# Antibody loops against a Brevefilum fermentans cadherin domain-containing protein

Target, the cadherin domain-containing protein: MIRGMGTCKGGDVPWLSENPKSGTIPPGGEVAIAVTFDSTGLGIGDYFAIIRVSSPPAPAIDVPVTLHVINEAPVAEDQAVTTPFNTPIAISLVATDPDGDVLAYSIVGGPGHGVLEYGMGELPALTYIPNPTWSGVDSFTFKANDGLIDSNIATVTITVGAKPLNKIFLPLIRR

Starting antibody Fv, numbered sequentially along each chain: VH: EVQLVESGGNLVQPGGSLRLSCEVSGFTVSRFAMSWVRQAPGQGLEWLSIIFSQGETSYAESVKDRFTISRPDSKNTLYLQMNSLRAEDTGTYFCARLDATLSFGMDVWGQGTTVTVSS VL: DIQMTQSPSSLSASVGDRVTITCQASQDIIKNLNWYQQKPGKAPKLLIYGADKLHTGVSSKFSGSGSGTHFTLTISSLQPEDIATYYCQQFFGMLVSFGGGTKVEIK

Predicted structure:
Amino acid sequence: MIRGMGTCKGGDVPWLSENPKSGTIPPGGEVAIAVTFDSTGLGIGDYFAIIRVSSPPAPAIDVPVTLHVINEAPVAEDQAVTTPFNTPIAISLVATDPDGDVLAYSIVGGPGHGVLEYGMGELPALTYIPNPTWSGVDSFTFKANDGLIDSNIATVTITVGAKPLNKIFLPLIRR
Amino acid sequence: EVQLVESGGNLVQPGGSLRLSCEVSGFTVSRFAMSWVRQAPGQGLEWLSIIFSQGETSYAESVKDRFTISRPDSKNTLYLQMNSLRAEDTGTYFCARLDATLSFGMDVWGQGTTVTVSS
Amino acid sequence: DIQMTQSPSSLSASVGDRVTITCQASQDIIKNLNWYQQKPGKAPKLLIYGADKLHTGVSSKFSGSGSGTHFTLTISSLQPEDIATYYCQQFFGMLVSFGGGTKVEIK
């Protein structure tokens, strides 16, 4: 049991802080120390430090601390759109990143009954163009990447309208 | 500056072959749909072929078995290979960029290259 | 394939006249129609896209209208610099076709 005045001192690392840094513990008393971890600017991995509690002349107590930095995968959303027969439709792919990272998008499986029009780096914006005779349900799949981890694979479903009936407008023939 | 420059137009005999080039500057050719359009002397515009940004192609029925559009990955250049040329293929050949956000309007054109098919 | 029929094939009008050019599609293309101006010896220039939208940098004297099978291009006040041939163009079902053109001249 340590009695009297003491100090606590974390390692000299930017991702670890403690409060209070010093104080007095009465005999039989206790003091809570708040330990704050800040992973801002750190890569994925394990980071180690110690918190030293010292109250000379008593021996110091070292408390080991480990910070595990992990990255959460982004989430790609399933989407559904409808377009008339033979009509291109603009689509904006949707994904979110829990960590707020900038996402890179890619097509995983192309549509079976149409063409996707987009340039390198133009994603998430693209245009779906149905094949000339197609009507019905088509789909394609995509994913997003935060620079480290891929999202789930999401499906975009496109419903292409039926071919309109050709109406023949005959003029009234006067007799 | 965005620019398209066609070349390779020449005088050829019927049944001959010719390859047209369209050099692209100011953008990457694979970012847009690209097309060839021709115009016979004193006549209107006739669409020939399109290549979409992902490589899919479509052709006018009049040229479907004779012409091939291509865009090799290592060059910022569009090509039209024309085989079995006929007198009616005589004209000025334009390359054009299509923009999906403009209803596939052709927003950038070259100045054209002239092909003459004459016996 | 979709046939595009332009009318008239040519016209003459006076400076300041309102000019209307029509384009008819052989089937319903909704608003998948674009308009071009081509001056002699030059490449075509996009004027109107999506039937009725003005392309960037094009004078507001040009306007488009229509949907389905019938489309119009209007020049509100014809000037000498508007002497050109005008074309409609459809993109529908991965195919492109142009109308036959309308040559506009000044009397």

All structures and changes in binding here were predicted by computer, and none was measured.

## Heavy CDR2 and the light-chain loops

The first variant combined heavy Gln54→Tyr with light Asn32→Thr, and predicted affinity fell sharply. Gln54, in CDR2, had lain against target Tyr118 and hydrogen-bonded to its backbone and side chain, while Asn32, in CDR1, only grazed target Thr87 and Pro88. The variant could not be placed reliably. A rigid ring may be unable to reproduce the bonds of glutamine's flexible amide.

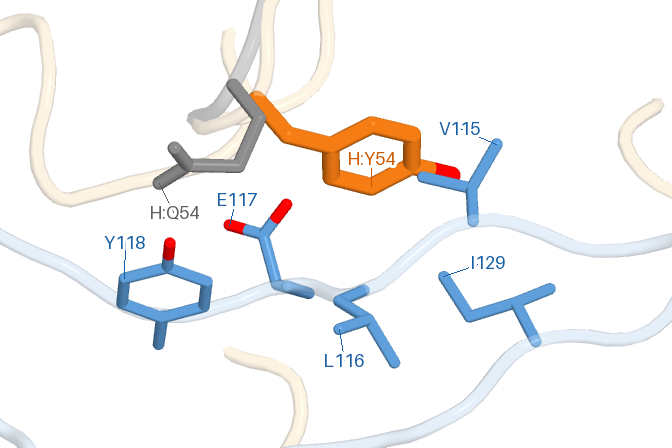
Heavy Gln54→Tyr overlaid on the baseline pose near target Glu117 and Tyr118, with the old side chain gray, the new one orange and target residues blue. In every panel, a dashed line is a polar contact in that particular model; the discussion ignores those that don't recur across predictions.

Light Phe92→Leu with light Gly93→Ile, both in CDR3, was far inferior by the score. Phe92 had rested on target Phe85 and Asn86, and Gly93 had made a backbone-to-backbone hydrogen bond with that asparagine. No dependable pose emerged. Glycine permits backbone angles that branched isoleucine resists, although losing the aromatic ring could also have mattered.

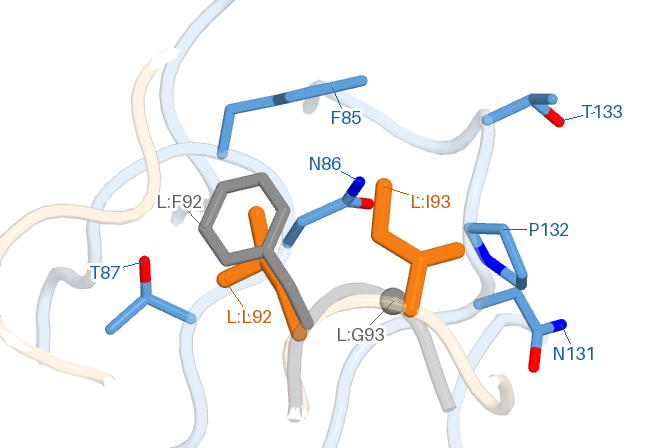
Light Phe92→Leu and Gly93→Ile overlaid on the baseline pose near target Phe85 and Asn86.

## Around target Glu117 and Ile129

Heavy Phe104→Leu with light Ile30→Ser left predicted affinity about level, so the baseline stayed. In heavy CDR3, leucine kept phenylalanine's contacts with target Pro88, Glu117, Thr127 and Ile129, suggesting that a ring was dispensable. In light CDR1, serine still touched target Pro84.

The pose shifted, however. Heavy Phe32 and Asp99 reached target Met120, and heavy Ala100 reached target Glu117. Heavy Arg31 lost target Gly119 and its salt bridge to target Glu122, while heavy Ser53 lost its bond to the target Tyr118 backbone. These changes may have offset each other.

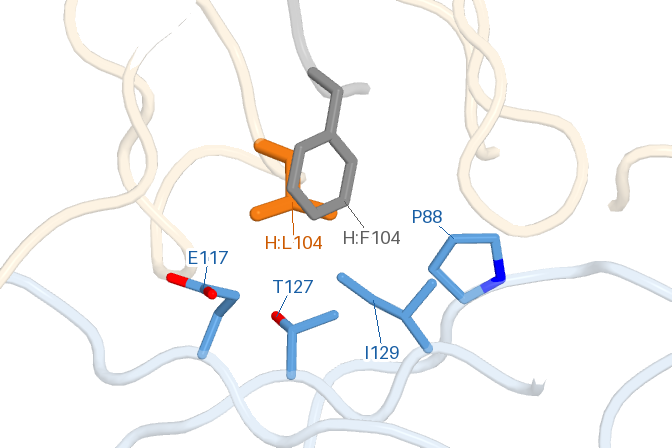
Heavy Phe104→Leu among target Pro88, Glu117, Thr127 and Ile129.

Pairing heavy Ser53→Asn with light Asn32→Gln was predicted to destabilize the complex severely. Ser53, in CDR2, had bonded to target Glu117 through backbone and side chain, and to the target Tyr118 backbone; light Asn32 had been marginal. The new arrangement was uncertain, but a larger amide might not fit where a short hydroxyl did.

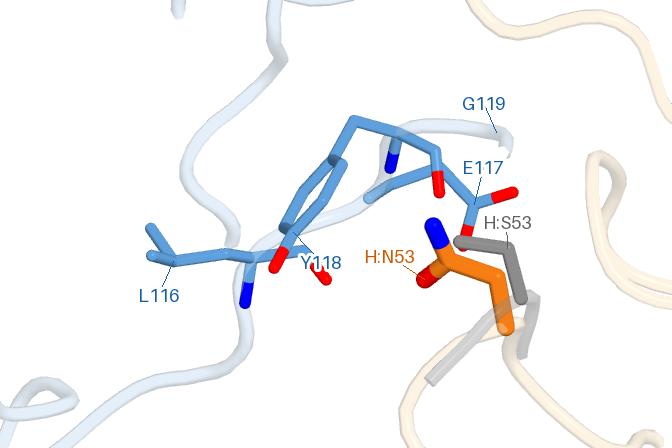
Heavy Ser53→Asn overlaid on the baseline pose near target Glu117 and Tyr118.

With heavy Phe104→Ile and light Met94→Asn, predicted affinity fell steeply. Both original residues had covered target Ile129, and Met94, in CDR3, also spanned target Val115, Asn131 and Pro132. No credible pose was found. Short, polar asparagine probably suited this largely nonpolar patch poorly, though isoleucine's branching near the backbone may have contributed.

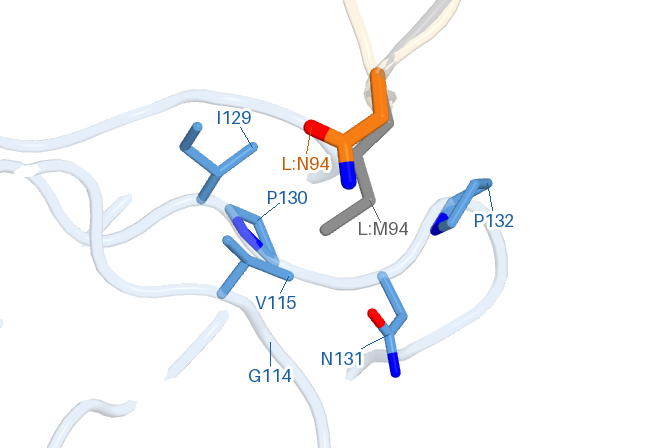
Light Met94→Asn overlaid on the baseline pose near target Val115, Ile129, Asn131 and Pro132.

## Light CDR3 and the heavy-chain aromatics

Heavy Phe52→Pro together with light Gly93→Arg was predicted to diminish binding greatly. Phe52, in CDR2, had pressed against target Glu117 and Ile129, and the variant lacked a trustworthy pose. Proline could have distorted that loop, while arginine could have crowded the approach of light position 93 to target Asn86.

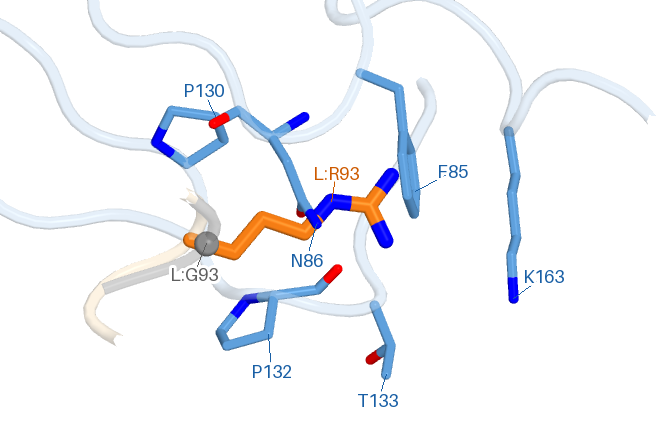
Light Gly93→Arg overlaid on the baseline pose near target Asn86 and Pro132.

Heavy Phe32→Val with light Gly93→Asp scored far below the baseline. Heavy Phe32, in CDR1, had only brushed target Glu117, whereas Gly93 supplied the backbone bond to target Asn86. The variant's placement was unresolved. The glycine substitution was again suspect, although phenylalanine may have supported its own loop.

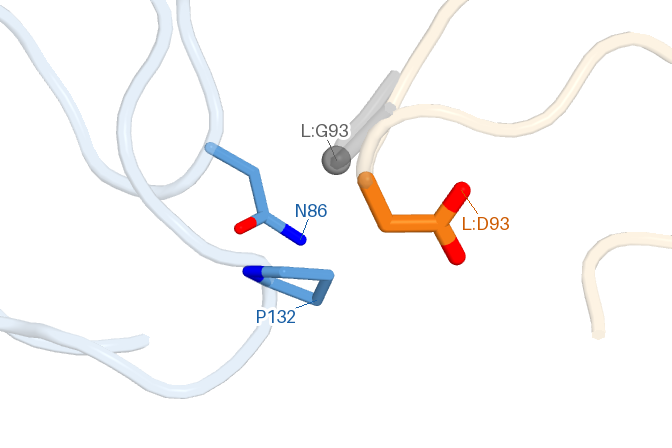
Light Gly93→Asp with target Asn86 and Pro132.

## The CDR1 loops and their neighbours

Heavy Arg31→Phe with light Ile30→Phe, both in CDR1, was predicted to boost binding. Heavy position 31 gave up its salt bridge to target Glu122, kept target Gly119 and gained target Met120. Light Phe30 extended from target Pro84 to Pro164. Aromatic rings pack well against methionine and proline, so broader nonpolar contact plausibly outweighed the lost charge pair. Neither substitution could be credited alone, and both entered the baseline.

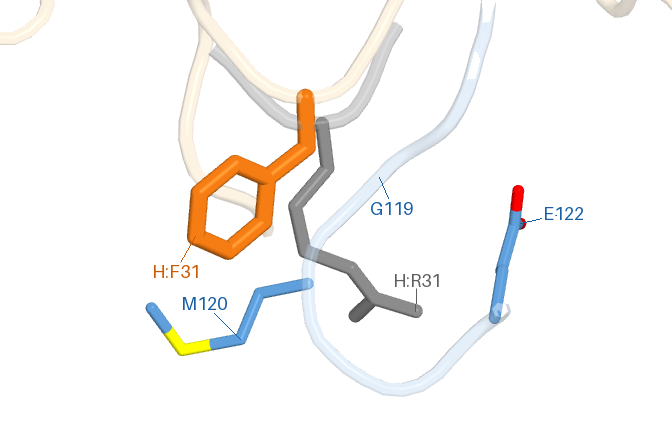
Heavy Arg31→Phe with target Gly119, Met120 and Glu122.

Against this new baseline, heavy Phe31→Leu with heavy Gln54→Tyr was markedly inferior by the score. Phe31 had covered target Gly119 and Met120, and Gln54 had lain against target Tyr118 while bonding to its backbone. No reliable pose remained. Tyr54 had now fared badly with different partners, hinting that the glutamine mattered.

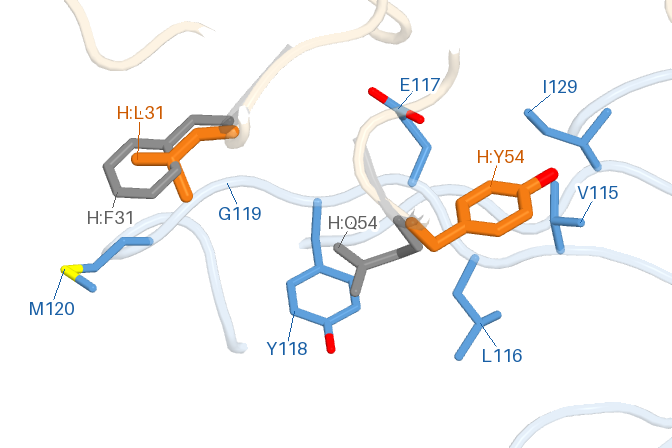
Heavy Phe31→Leu and Gln54→Tyr overlaid on the baseline pose near target Tyr118, Gly119 and Met120.

Heavy Phe52→Ile with light Gly93→Asp was predicted to destabilize the complex strongly. The baseline had Phe52 on target Ile129 and Gly93 bonded to target Asn86, but the variant could not be positioned with confidence. Nonpolar, charged, long and short replacements for Gly93 had all accompanied large losses, suggesting a need for glycine's compactness or flexibility.

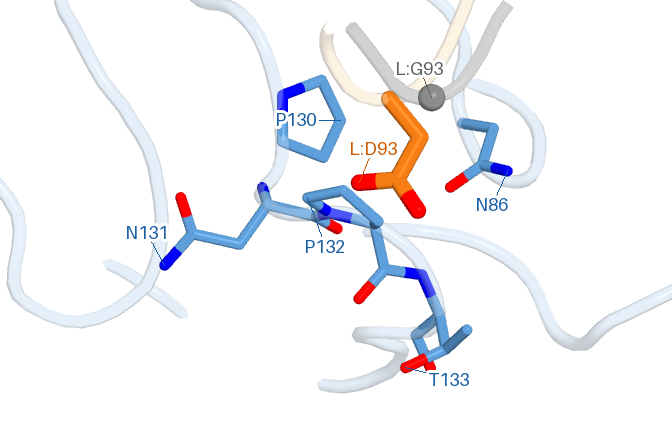
Light Gly93→Asp overlaid on the baseline pose near target Asn86, Asn131 and Pro132.

For heavy Phe31→Ile with light Phe91→Trp, predicted affinity fell a long way. Besides altering the contact with target Gly119 and Met120, this enlarged a CDR3 ring that had sat against target Pro88 and Ile129. Tryptophan may have been too bulky there, but without a dependable pose the cause stayed open.

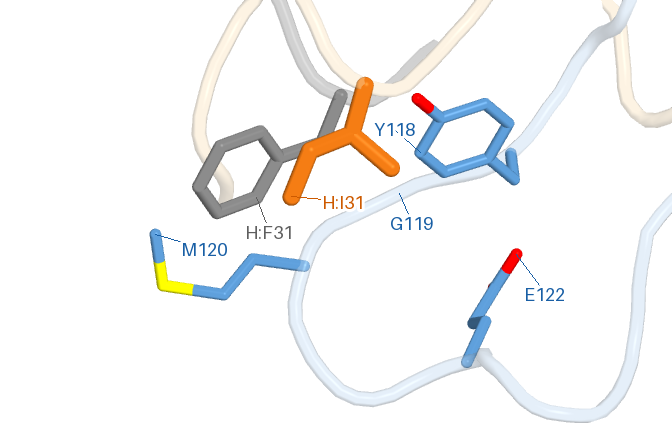
Heavy Phe31→Ile overlaid on the baseline pose near target Gly119 and Met120.

Light Phe30→Val with light Asn32→Pro was predicted to diminish binding substantially. Phe30 had reached target Pro84 and Pro164, and in this baseline Asn32 hydrogen-bonded to target Thr87. The new pose was indeterminate. Valine has less reach, and proline cannot donate a hydrogen bond and may have bent the loop.

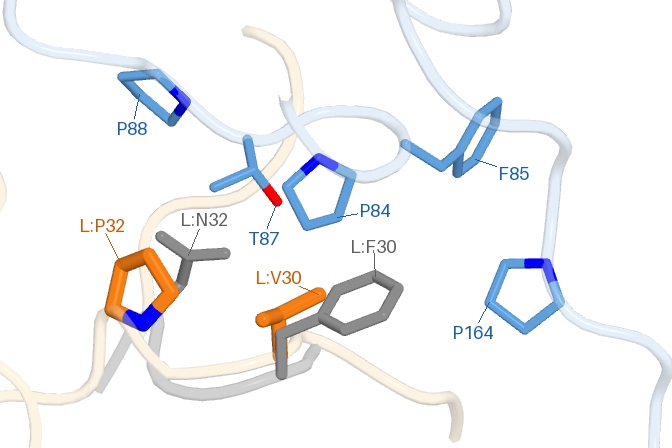
Light Phe30→Val and Asn32→Pro overlaid on the baseline pose near target Pro84, Thr87 and Pro164.

Heavy Phe31→Asp with light Asn32→Gln was superior by the score, and both were carried forward. Asp31 kept target Gly119 and exchanged packing on target Met120 for a hydrogen bond to its backbone. Heavy Gln54 regained its side-chain bond to target Tyr118. Meanwhile, light Gln32 only skimmed target Thr87 and Pro88, without asparagine's bond, and light Asp28 drew away from target Pro164.

The heavy-chain bonds offered the likelier explanation, though neither substitution was isolated. Tolerance of light Gln32 here also pointed to heavy Asn53 as the trouble in their earlier pairing.

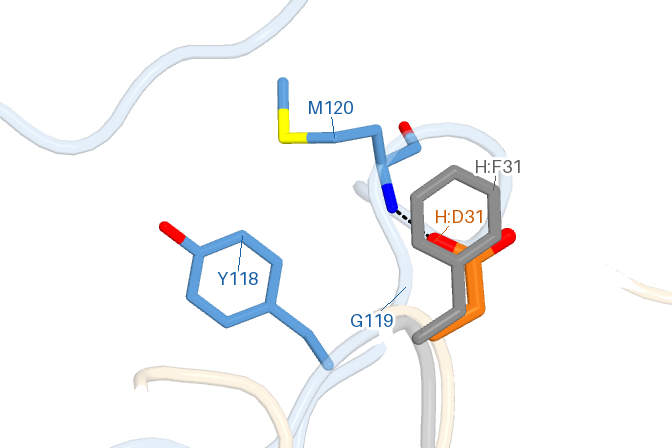
Heavy Phe31→Asp with target Tyr118, Gly119 and Met120.

Next, heavy Asp31→Gly with light Asp28→Asn made predicted affinity fall heavily. Glycine removed the side chain that had met target Gly119 and the Met120 backbone, whereas light Asp28, in CDR1, had scarcely reached target Pro164. No convincing pose formed, and the heavy-chain change seemed the more probable cause.

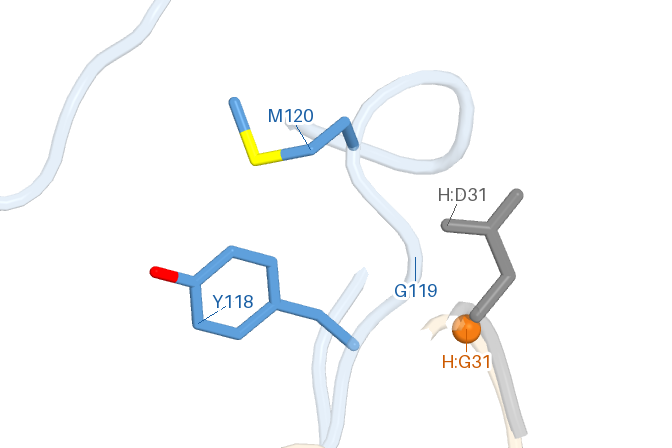
Heavy Asp31→Gly overlaid on the baseline pose near target Tyr118, Gly119 and Met120.

Heavy Phe32→Tyr with heavy Ala100→Ile was far inferior by the score. Tyrosine, like phenylalanine, hardly met target Glu117. In CDR3, position 100 left target Thr127 and settled on target Glu117. Heavy Phe52 also gained that glutamate, and light Gln32 gained packing and a hydrogen bond with target Thr87. These contacts did not explain so large a loss, though nonpolar bulk beside a carboxylate may have been costly.

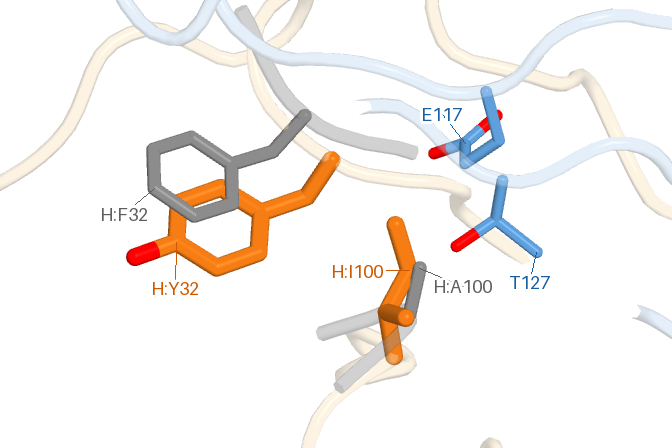
Heavy Ala100→Ile and Phe32→Tyr with target Glu117 and Thr127.

## The interface as a whole

The best design carried heavy Arg31→Asp, light Ile30→Phe and light Asn32→Gln. Its predicted affinity was far above the starting antibody's, and its interface was modelled with moderate confidence.

Final sequences: VH: EVQLVESGGNLVQPGGSLRLSCEVSGFTVSDFAMSWVRQAPGQGLEWLSIIFSQGETSYAESVKDRFTISRPDSKNTLYLQMNSLRAEDTGTYFCARLDATLSFGMDVWGQGTTVTVSS VL: DIQMTQSPSSLSASVGDRVTITCQASQDIFKQLNWYQQKPGKAPKLLIYGADKLHTGVSSKFSGSGSGTHFTLTISSLQPEDIATYYCQQFFGMLVSFGGGTKVEIK

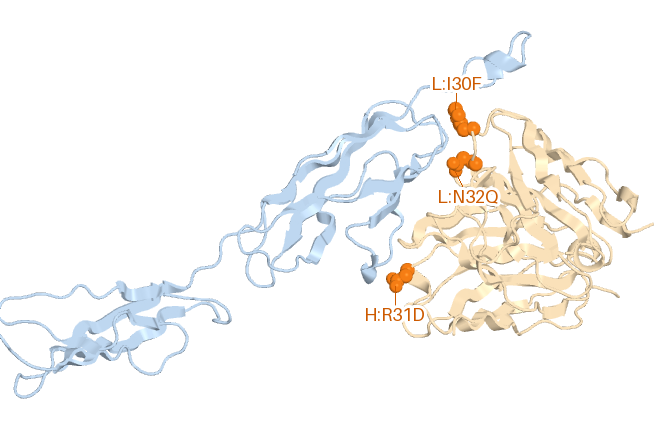
The final complex, with the target pale blue, the antibody pale orange and side chains that differ from the start as orange spheres.

Substitutions always came in pairs, so preferences at single positions remained inferences. Along target Glu117 to Met120, the predictions favored precise hydrogen bonding from the backbone of heavy Ala33, a small hydroxyl at heavy 53, a flexible amide at heavy 54 and aspartate at heavy 31. The salt bridge to target Glu122 appeared expendable.

Around target Pro88, Val115 and Ile129, they favored nonpolar cover from heavy Phe52, phenylalanine or leucine at heavy 104, and light Phe91 and Met94. Target Pro84 to Asn86 suited aromatic rings at light 30 and 92, with glycine at light 93.

The predictions argued against replacing that glycine, enlarging heavy 53, 54 or 100 or light 91, shortening light 94 to a polar residue, stripping heavy 31 of its side chain, or putting proline at heavy 52 or light 32.